The target is small ribosomal subunit protein uS8 from the Parcubacteria group.

Target sequence: MFSLRSQTWLYARLQSLSNLFPRISQRWQNPGYPKIIMVTDPISNMLIAIKNGAKAGKETVIIPHSNLKYAIASLLEREGYIKNVNKRGKKVKKFIACDIVYGTDKKTAKLTDLKRISKPSCRVYCPVGEIRNVRNGFGLAVFSTPKGLLTDREARAQKVGGELMFKIW

Starting nanobody sequence: QVQLVESGGGLVQAGGSLRLSCAASGSISSIYIYGWYRQAPGKQRDFLAVIFSDGSTDYADSVKGRFTISRDNAKNTAYLQMNSLKVEDTAVYYCAAADDKDFLYYYWGQGTQVTVSS

Modelled complex:
Amino acid sequence: MFSLRSQTWLYARLQSLSNLFPRISQRWQNPGYPKIIMVTDPISNMLIAIKNGAKAGKETVIIPHSNLKYAIASLLEREGYIKNVNKRGKKVKKFIACDIVYGTDKKTAKLTDLKRISKPSCRVYCPVGEIRNVRNGFGLAVFSTPKGLLTDREARAQKVGGELMFKIW
Amino acid sequence: QVQLVESGGGLVQAGGSLRLSCAASGSISSIYIYGWYRQAPGKQRDFLAVIFSDGSTDYADSVKGRFTISRDNAKNTAYLQMNSLKVEDTAVYYCAAADDKDFLYYYWGQGTQVTVSS
């Protein structure tokens, strides 16, 4: 009979078993999220969860918290793609909850698609003079700049370039 | 797939107490999070409380000290003990849960009405 009361104890036990059952250890490398494999691009995982939730008609997405993820969620709320962004829990169990915005038919999300651009394995930077509209202005791009997270329109208006994080439309 | 059914709502006088229950059923392996939320007419759904599988909790400031979330893992049930109820607590109360299998999304119950009269 196994208990999930102590994640430190569980990780120690799984490490002992991983020499015999290597596939088991891959599922327990992130102590705050059972069944999560080691995450190499947490922003991509956040964006994929929102995209897949929108396609599946999910109401509320739960995302492990980080300051950058919360800034992204706040930007997406400001731009109307999600709503009711909040953070709950404490320390390693802290999470962001947000609701997906659907149109009047309550089936079709405002979010049509998104594309991760700059990744930890391959960063993409864009000077202000090369910032272009997304979908002829129907979408937006999100930049990480010295002035914070900005949309393509805001980055052009504030005359700053930065890391092109993702596009959403 | 997980189904959530709230119960225990009703009419209560201000200063009174109610205990809500949320029974989870269906293809349940383990519930990682239960949460309680409420929605008054014309307002957004408000967070009240969350409880994790290890028993740790978090509460909205507006209900801290008056509401207590708990869970019984053997029964796959969460509870919300509501004390010192006020007229402004009148709302539909919703249970939410995320299981280990699909922890990225909440399952939502249908809601139970709580009405606090003066």
């Amino acid at each position: 009979m196994f208990s999930l009361r102590s994640q430190t104890w569980l990780y120690a036990r799984l490490q002992s078993l991983s020499n015999l059952f290597p596939r088991i250890s891959q599922r327990w490398q992130n102590p705050g999220y059972p069944k999560i494999i080691m995450v190499t691009d947490p922003i991509s995982n956040m964006l994929i969860a929102i995209k897949n939730g929108a396609k599946a008609g999910k109401e509320t997405v739960i995302i492990p918290h980080s300051n950058l993820k919360y800034a992204i969620a706040s930007l997406l709320e400001r731009e109307g793609y999600i709503k009711n962004v909040n953070k709950r829990g404490k320390k390693v169990k802290k999470f962001i909850a947000c609701d997906i915005v659907y149109g009047t038919d309550k089936k079709t999300a405002k979010l049509t698609d998104l594309k991760r651009i700059s990744k930890p394995s391959c960063r993409v930077y864009c000077p202000v003079g090369e910032i272009r509209n997304v979908r002829n202005g129907f979408g937006l791009a999100v930049f990480s700049t010295p002035k914070g997270l900005l949309t393509d329109r805001e980055a052009r208006a504030q005359k700053v370039g930065g890391e092109l994080m993702f596009k959403i439309w | 797939q997980v189904q959530l059914v709230e119960s225990g709502g009703g009419l209560v006088q201000a200063g009174g107490s109610l205990r809500l229950s949320c029974a989870a059923s269906g293809s349940i392996s383990s519930i990682y999070i239960y949460g309680w939320y409420r929605q008054a007419p014309g307002k957004q759904r408000d967070f009240l409380a969350v409880i994790f599988s290890d028993g740790s909790t978090d509460y909205a400031d507006s209900v801290k000290g008056r509401f207590t979330i708990s869970r019984d893992n053997a029964k796959n049930t969460a509870y919300l003990q509501m004390n010192s109820l006020k007229v402004e607590d009148t709302a539909v109360y919703y249970c939410a849960a995320a299981d280990d299998k699909d922890f990225l999304y909440y399952y939502w119950g249908q809601g139970t009405q709580v009405t606090v009269s003066s």

The structures and binding effects here are all computed estimates, which only experiments could confirm.

## Variant 1

If you make D58W + Y106M in this binder, predicted binding goes down sharply. In the starting design, D58 in CDR2 hydrogen-bonds to the backbone of target G89. Y106 in CDR3 pairs backbones with target T60 and rests against T60 and I62. The variant has no reliable bound structure to explain the loss, and the starting design remains the running best.

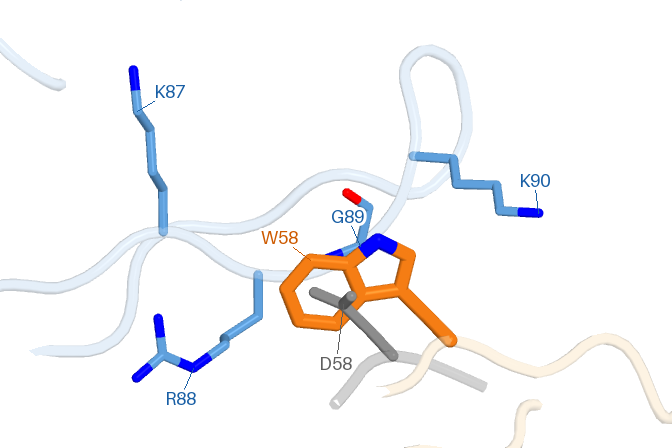
D58W near target R88 and G89, with the old side chain gray, the new one orange and target residues blue. Here and below, any dashes link polar atoms that lie close in one sampled model; the description keeps to bonds found in a majority of the models.

## Variant 2

Against the target, the Y32Q + F52D + Y105K form is predicted to perform far worse than the running best. Binder Y32 hydrogen-bonds to the backbone of target G32, F52 lies against target G89, K93 and F95, and Y105 covers target G53, K58 and V61. Replacing all three rings with polar or charged groups probably sacrifices too much packing.

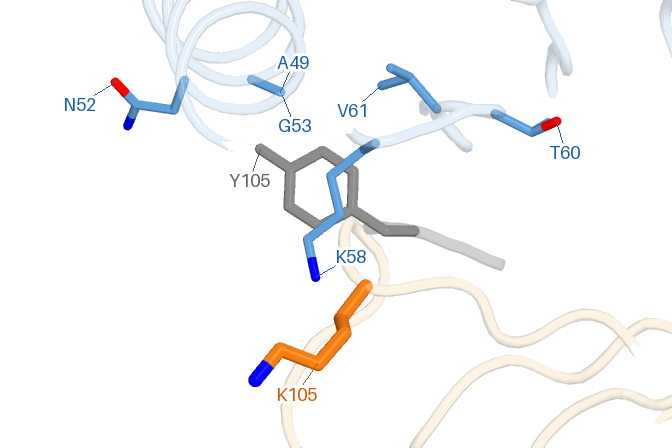
Y105K among target A49, G53, K58 and V61.

## Variant 3

Carrying F52W + D58W + L104Y, the binder is expected to attach more firmly, and this becomes the running best. The pose shifts, with W52 staying on target K93 and F95. W58 gives up the hydrogen bond to target G89 but lies against both R88 and G89. Y104 keeps the backbone hydrogen bond to target I62 and adds packing with A49 and I63.

Broad rings suit exposed backbone and the hydrocarbon stems of lysine and arginine, which may explain the gain. D58W also appears in variant 1, so its companions evidently matter.

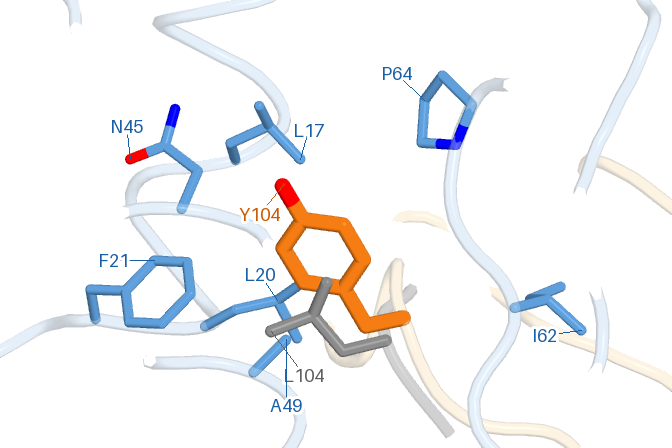
L104Y near target A49, I62 and P64.

## Variant 4

Put simply, K101S + Y104N + Y105W makes the modelled binder stick far less tightly. K101 has no stable contact, so the tyrosines are the likelier cause. Asparagine offers target A49 and I63 less surface, while tryptophan lacks the hydroxyl that probably links Y105 to the target backbone at A49 and G53.

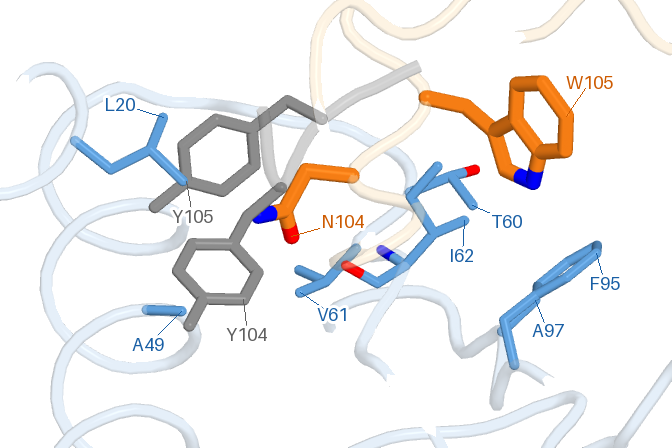
Y105W and Y104N near target A49, V61 and I62.

## Variant 5

Our model suggests that W58R + D100Q + Y104F severely hinders recognition of the target. Arginine replaces a ring resting on target R88, possibly bringing like charges together. Phenylalanine keeps Y104's ring without its hydroxyl, and D100 only grazes target N19. The effects can't be separated.

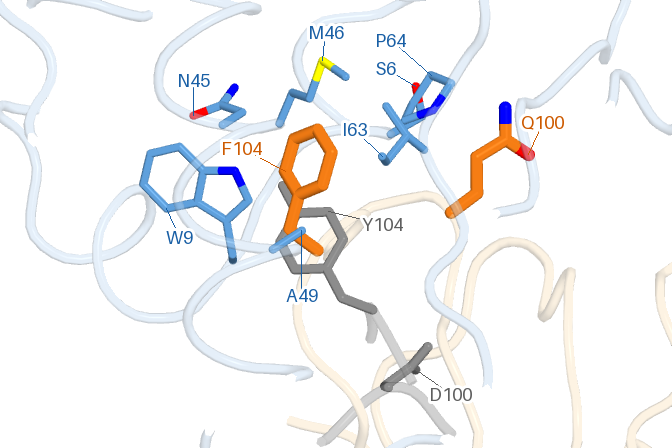
Y104F and D100Q with target N45, A49 and I63.

## Variant 6

If you make Y32W + A98L + Y105K, computed binding drops steeply. Binder Y32 and A98 have only marginal contact with target I62, whereas Y105 provides both packing and hydrogen bonds. That makes Y105K the main suspect, since a flexible lysine is a poor substitute for a flat ring.

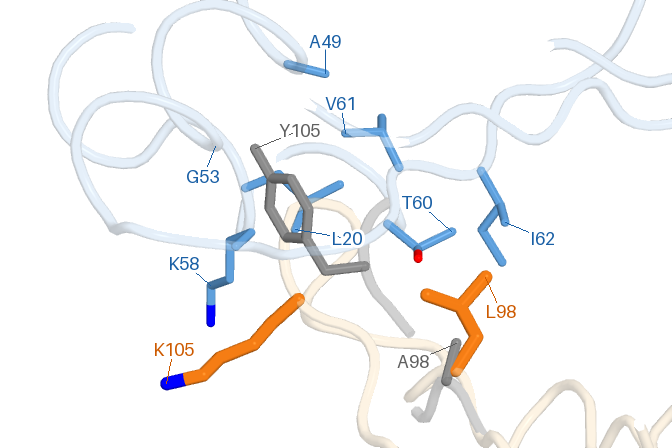
Y105K and A98L with target G53, K58 and I62.

## Variant 7

The D102Y + F103E + Y104L form is expected to perform much worse than the running best. D102 and F103 merely brush target K58 and I62, respectively. Returning to leucine at 104 may surrender the packing on target A49 and I63, although the starting design does dock with leucine there.

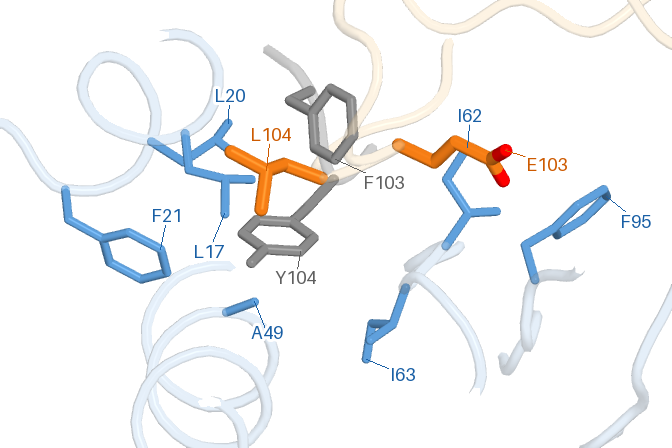
Y104L and F103E with target A49, I62 and I63.

## Variant 8

Carrying V50R + D100G + Y104F, the binder is predicted to attach far less firmly. V50 in CDR2 sits against target F95, a nonpolar neighbour unlikely to suit a long, charged arginine. Glycine could also loosen CDR3, and Y104 again loses its hydroxyl.

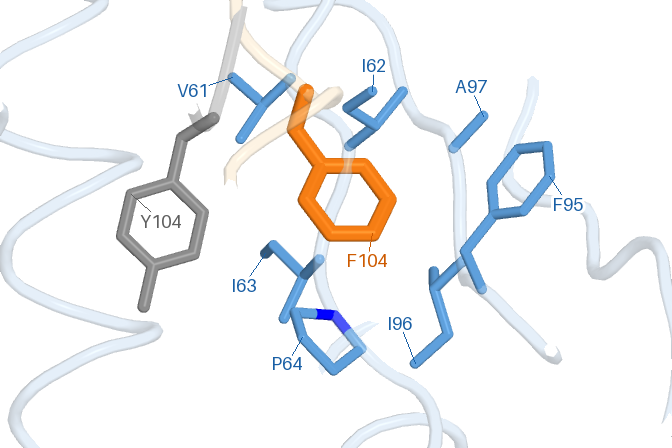
Y104F beside target I62, I63 and P64.

## Variant 9

In short, F103L + Y104F + Y105L leaves a much weaker predicted hold on the target. F103 has little contact to lose, but both tyrosines sit against target A49. Leucine at 105 stays hydrophobic yet can't form side-chain hydrogen bonds, so hydrophobicity alone may be insufficient here.

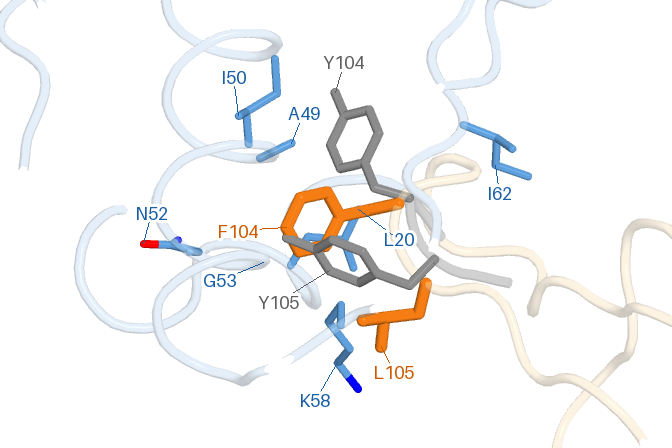
Y104F and Y105L near target A49, G53 and K58.

## Variant 10

Our model suggests that V50G + D54N + S56V greatly impairs recognition. Glycine removes the side chain touching target F95, and asparagine removes the charge behind D54's salt bridge to target K93. S56 only skims that lysine. CDR3 is unchanged, so CDR2 appears important in its own right.

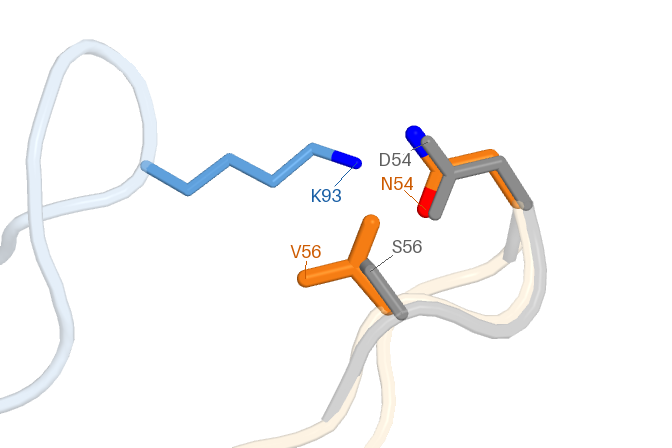
S56V and D54N beside target K93.

## Variant 11

If you make D54E + D100S + Y104F, predicted binding falls a long way. Glutamate keeps the charge, but its extra length may misalign the salt bridge to target K93. Y104F keeps turning up in losses, which hints that the hydroxyl matters, though the contacts show no hydrogen bond for it and other mutations always come along.

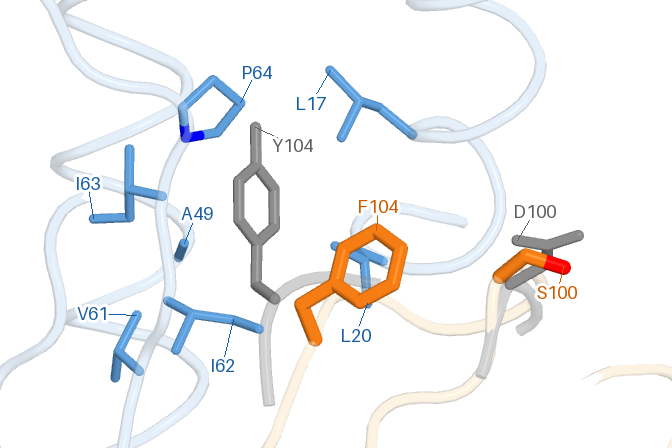
Y104F and D100S with target A49, I62 and I63.

## Variant 12

Against the target, the modelled I33R + D102M + Y105G form performs far worse than the running best. I33 in CDR1 leans on target F95, so arginine introduces charge at a hydrophobic contact. Glycine deletes Y105's side chain altogether. Either seems a likelier cause than replacing the peripheral D102.

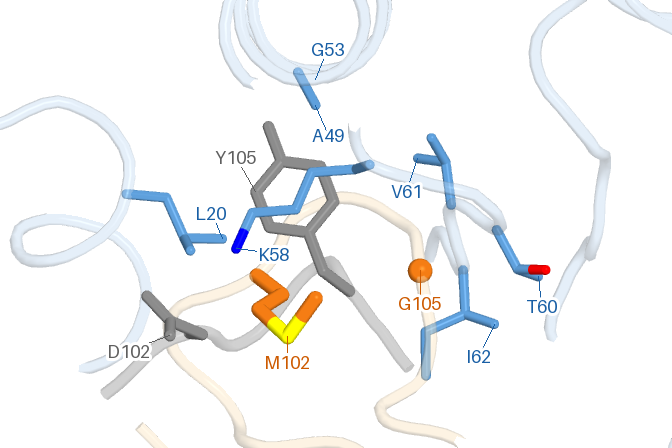
Y105G and D102M near target G53, K58 and V61.

## Variant 13

Carrying S56G + F103D + Y105H, the binder is expected to hold on much less firmly. S56 and F103 make only glancing contacts. Histidine is aromatic but shorter than tyrosine, so it may not reach the target backbone at A49 and G53. A new charge near target I62 could add to the cost.

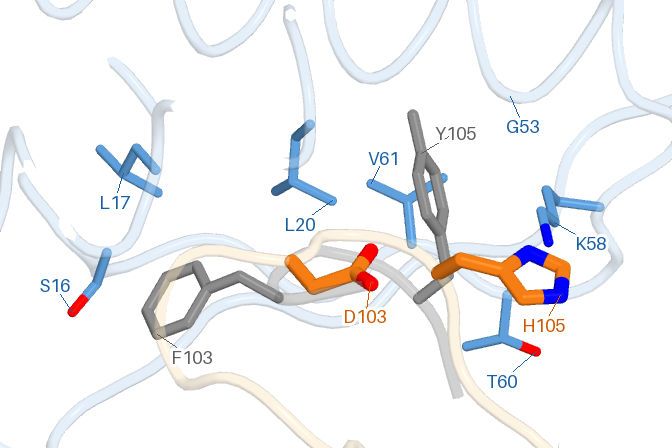
Y105H and F103D with target L20, G53 and V61.

## Variant 14

Put simply, I33S + Y104L + Y106N is predicted to make this binder stick far less tightly. All three side chains shrink, probably thinning the packing on target F95, A49, I63, T60 and I62. The backbone pairing at binder positions 104 and 106 remains chemically possible but may need that support.

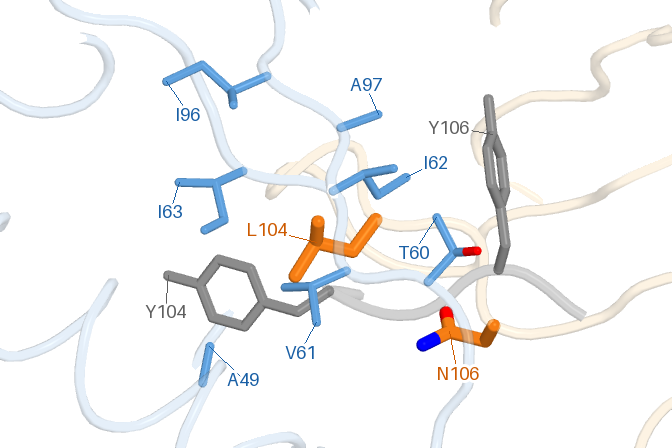
Y104L and Y106N along target T60, I62 and I63.

## Variant 15

Our model suggests that Y32W + Y106M enhances recognition of the target, and both mutations join the running best. Where Y32 only grazes target I62, the larger W32 settles against target Y33, P34 and I62. M106 preserves the backbone bond to target T60 and the packing on T60 and I62, so a ring seems optional there.

Elsewhere, binder D100 meets target P34 and Y107 hydrogen-bonds to target K58, while W108 loses its packing on target T60. Both mutations appear in earlier losses (variants 1 and 6), so a failed combination doesn't rule out its members.

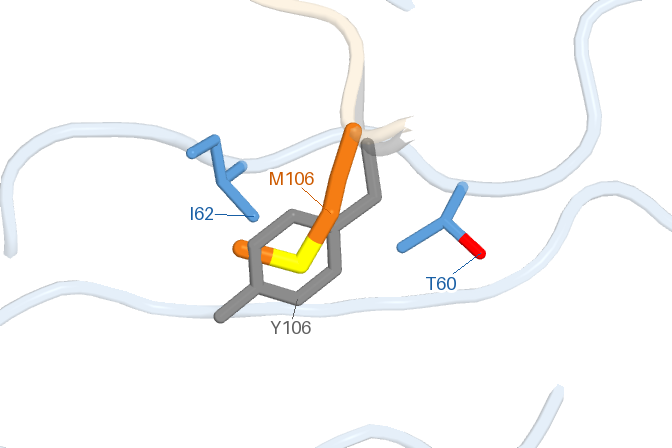
Y106M beside target T60 and I62.

## Variant 16

If you make S30E + M106T, computed binding goes down sharply. S30 has no persistent contact, which points toward position 106. Short, branched threonine may fail to cover target T60 and I62 as methionine and tyrosine do, though the added charge at 30 could contribute.

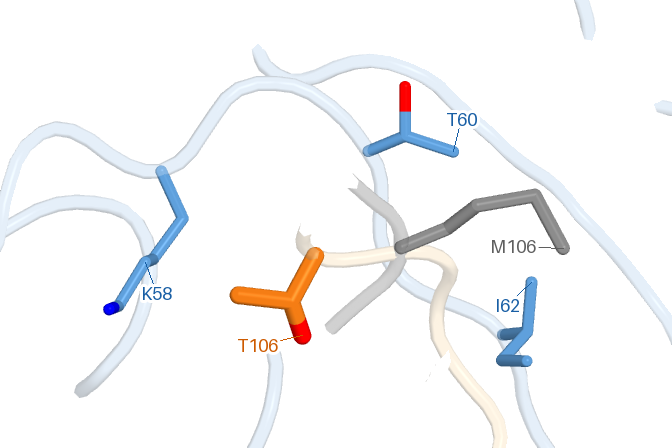
M106T near target K58, T60 and I62.

## Variant 17

The S53R + S56D + D100E form is predicted to perform better than the running best and replaces it. By now S56 hydrogen-bonds to target K93, and D56 turns that into a salt bridge alongside D54's. This is a plausible source of the gain, since neither R53 nor E100 holds a steady contact.

Other contacts move too. Binder I33 gains target I62 and F103 gains target P64, while binder positions 32 and 100 lose target P34 and W52 loses target G32.

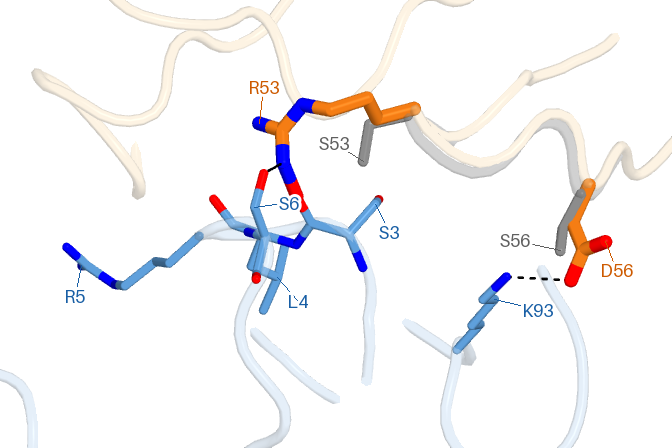
S56D and S53R with target K93, R5 and S6.

## What this target wants

Variant 17 is the overall best, with far better predicted binding than the start. It carries Y32W + F52W + S53R + S56D + D58W + D100E + L104Y + Y106M.

Final sequence: QVQLVESGGGLVQAGGSLRLSCAASGSISSIWIYGWYRQAPGKQRDFLAVIWRDGDTWYADSVKGRFTISRDNAKNTAYLQMNSLKVEDTAVYYCAAADEKDFYYMYWGQGTQVTVSS

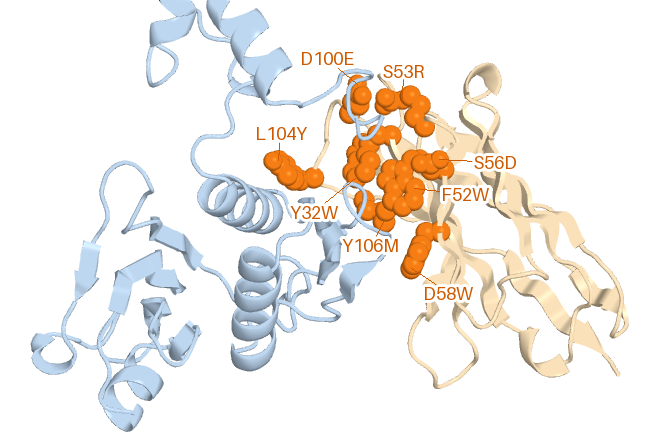
The final complex, with the target pale blue, the binder pale orange and side chains that differ from the start as orange spheres.

The predictions favor a CDR3 that pairs backbones with target T60 and I62 and supports that pairing with substantial side chains. That means tyrosine at 104 against target A49 and I63, tyrosine at 105 reaching the backbone of target A49 and G53, and methionine or tyrosine at 106.

They also favor hydrophobic cover for target I62 and F95 from binder W32, I33, V50 and W52, a broad ring at 58 over target R88 to K90, and aspartates at 54 and 56 beside target K93. The framework contributes a salt bridge from R45 to target E59, plus packing from F47 and W108, though no variant tests these positions.

The predictions argue against replacing Y104 or Y105, putting arginine or very small residues at 33 or 50, and using short polar residues at 106. Every variant changes several positions, so each of these preferences is an inference from combinations.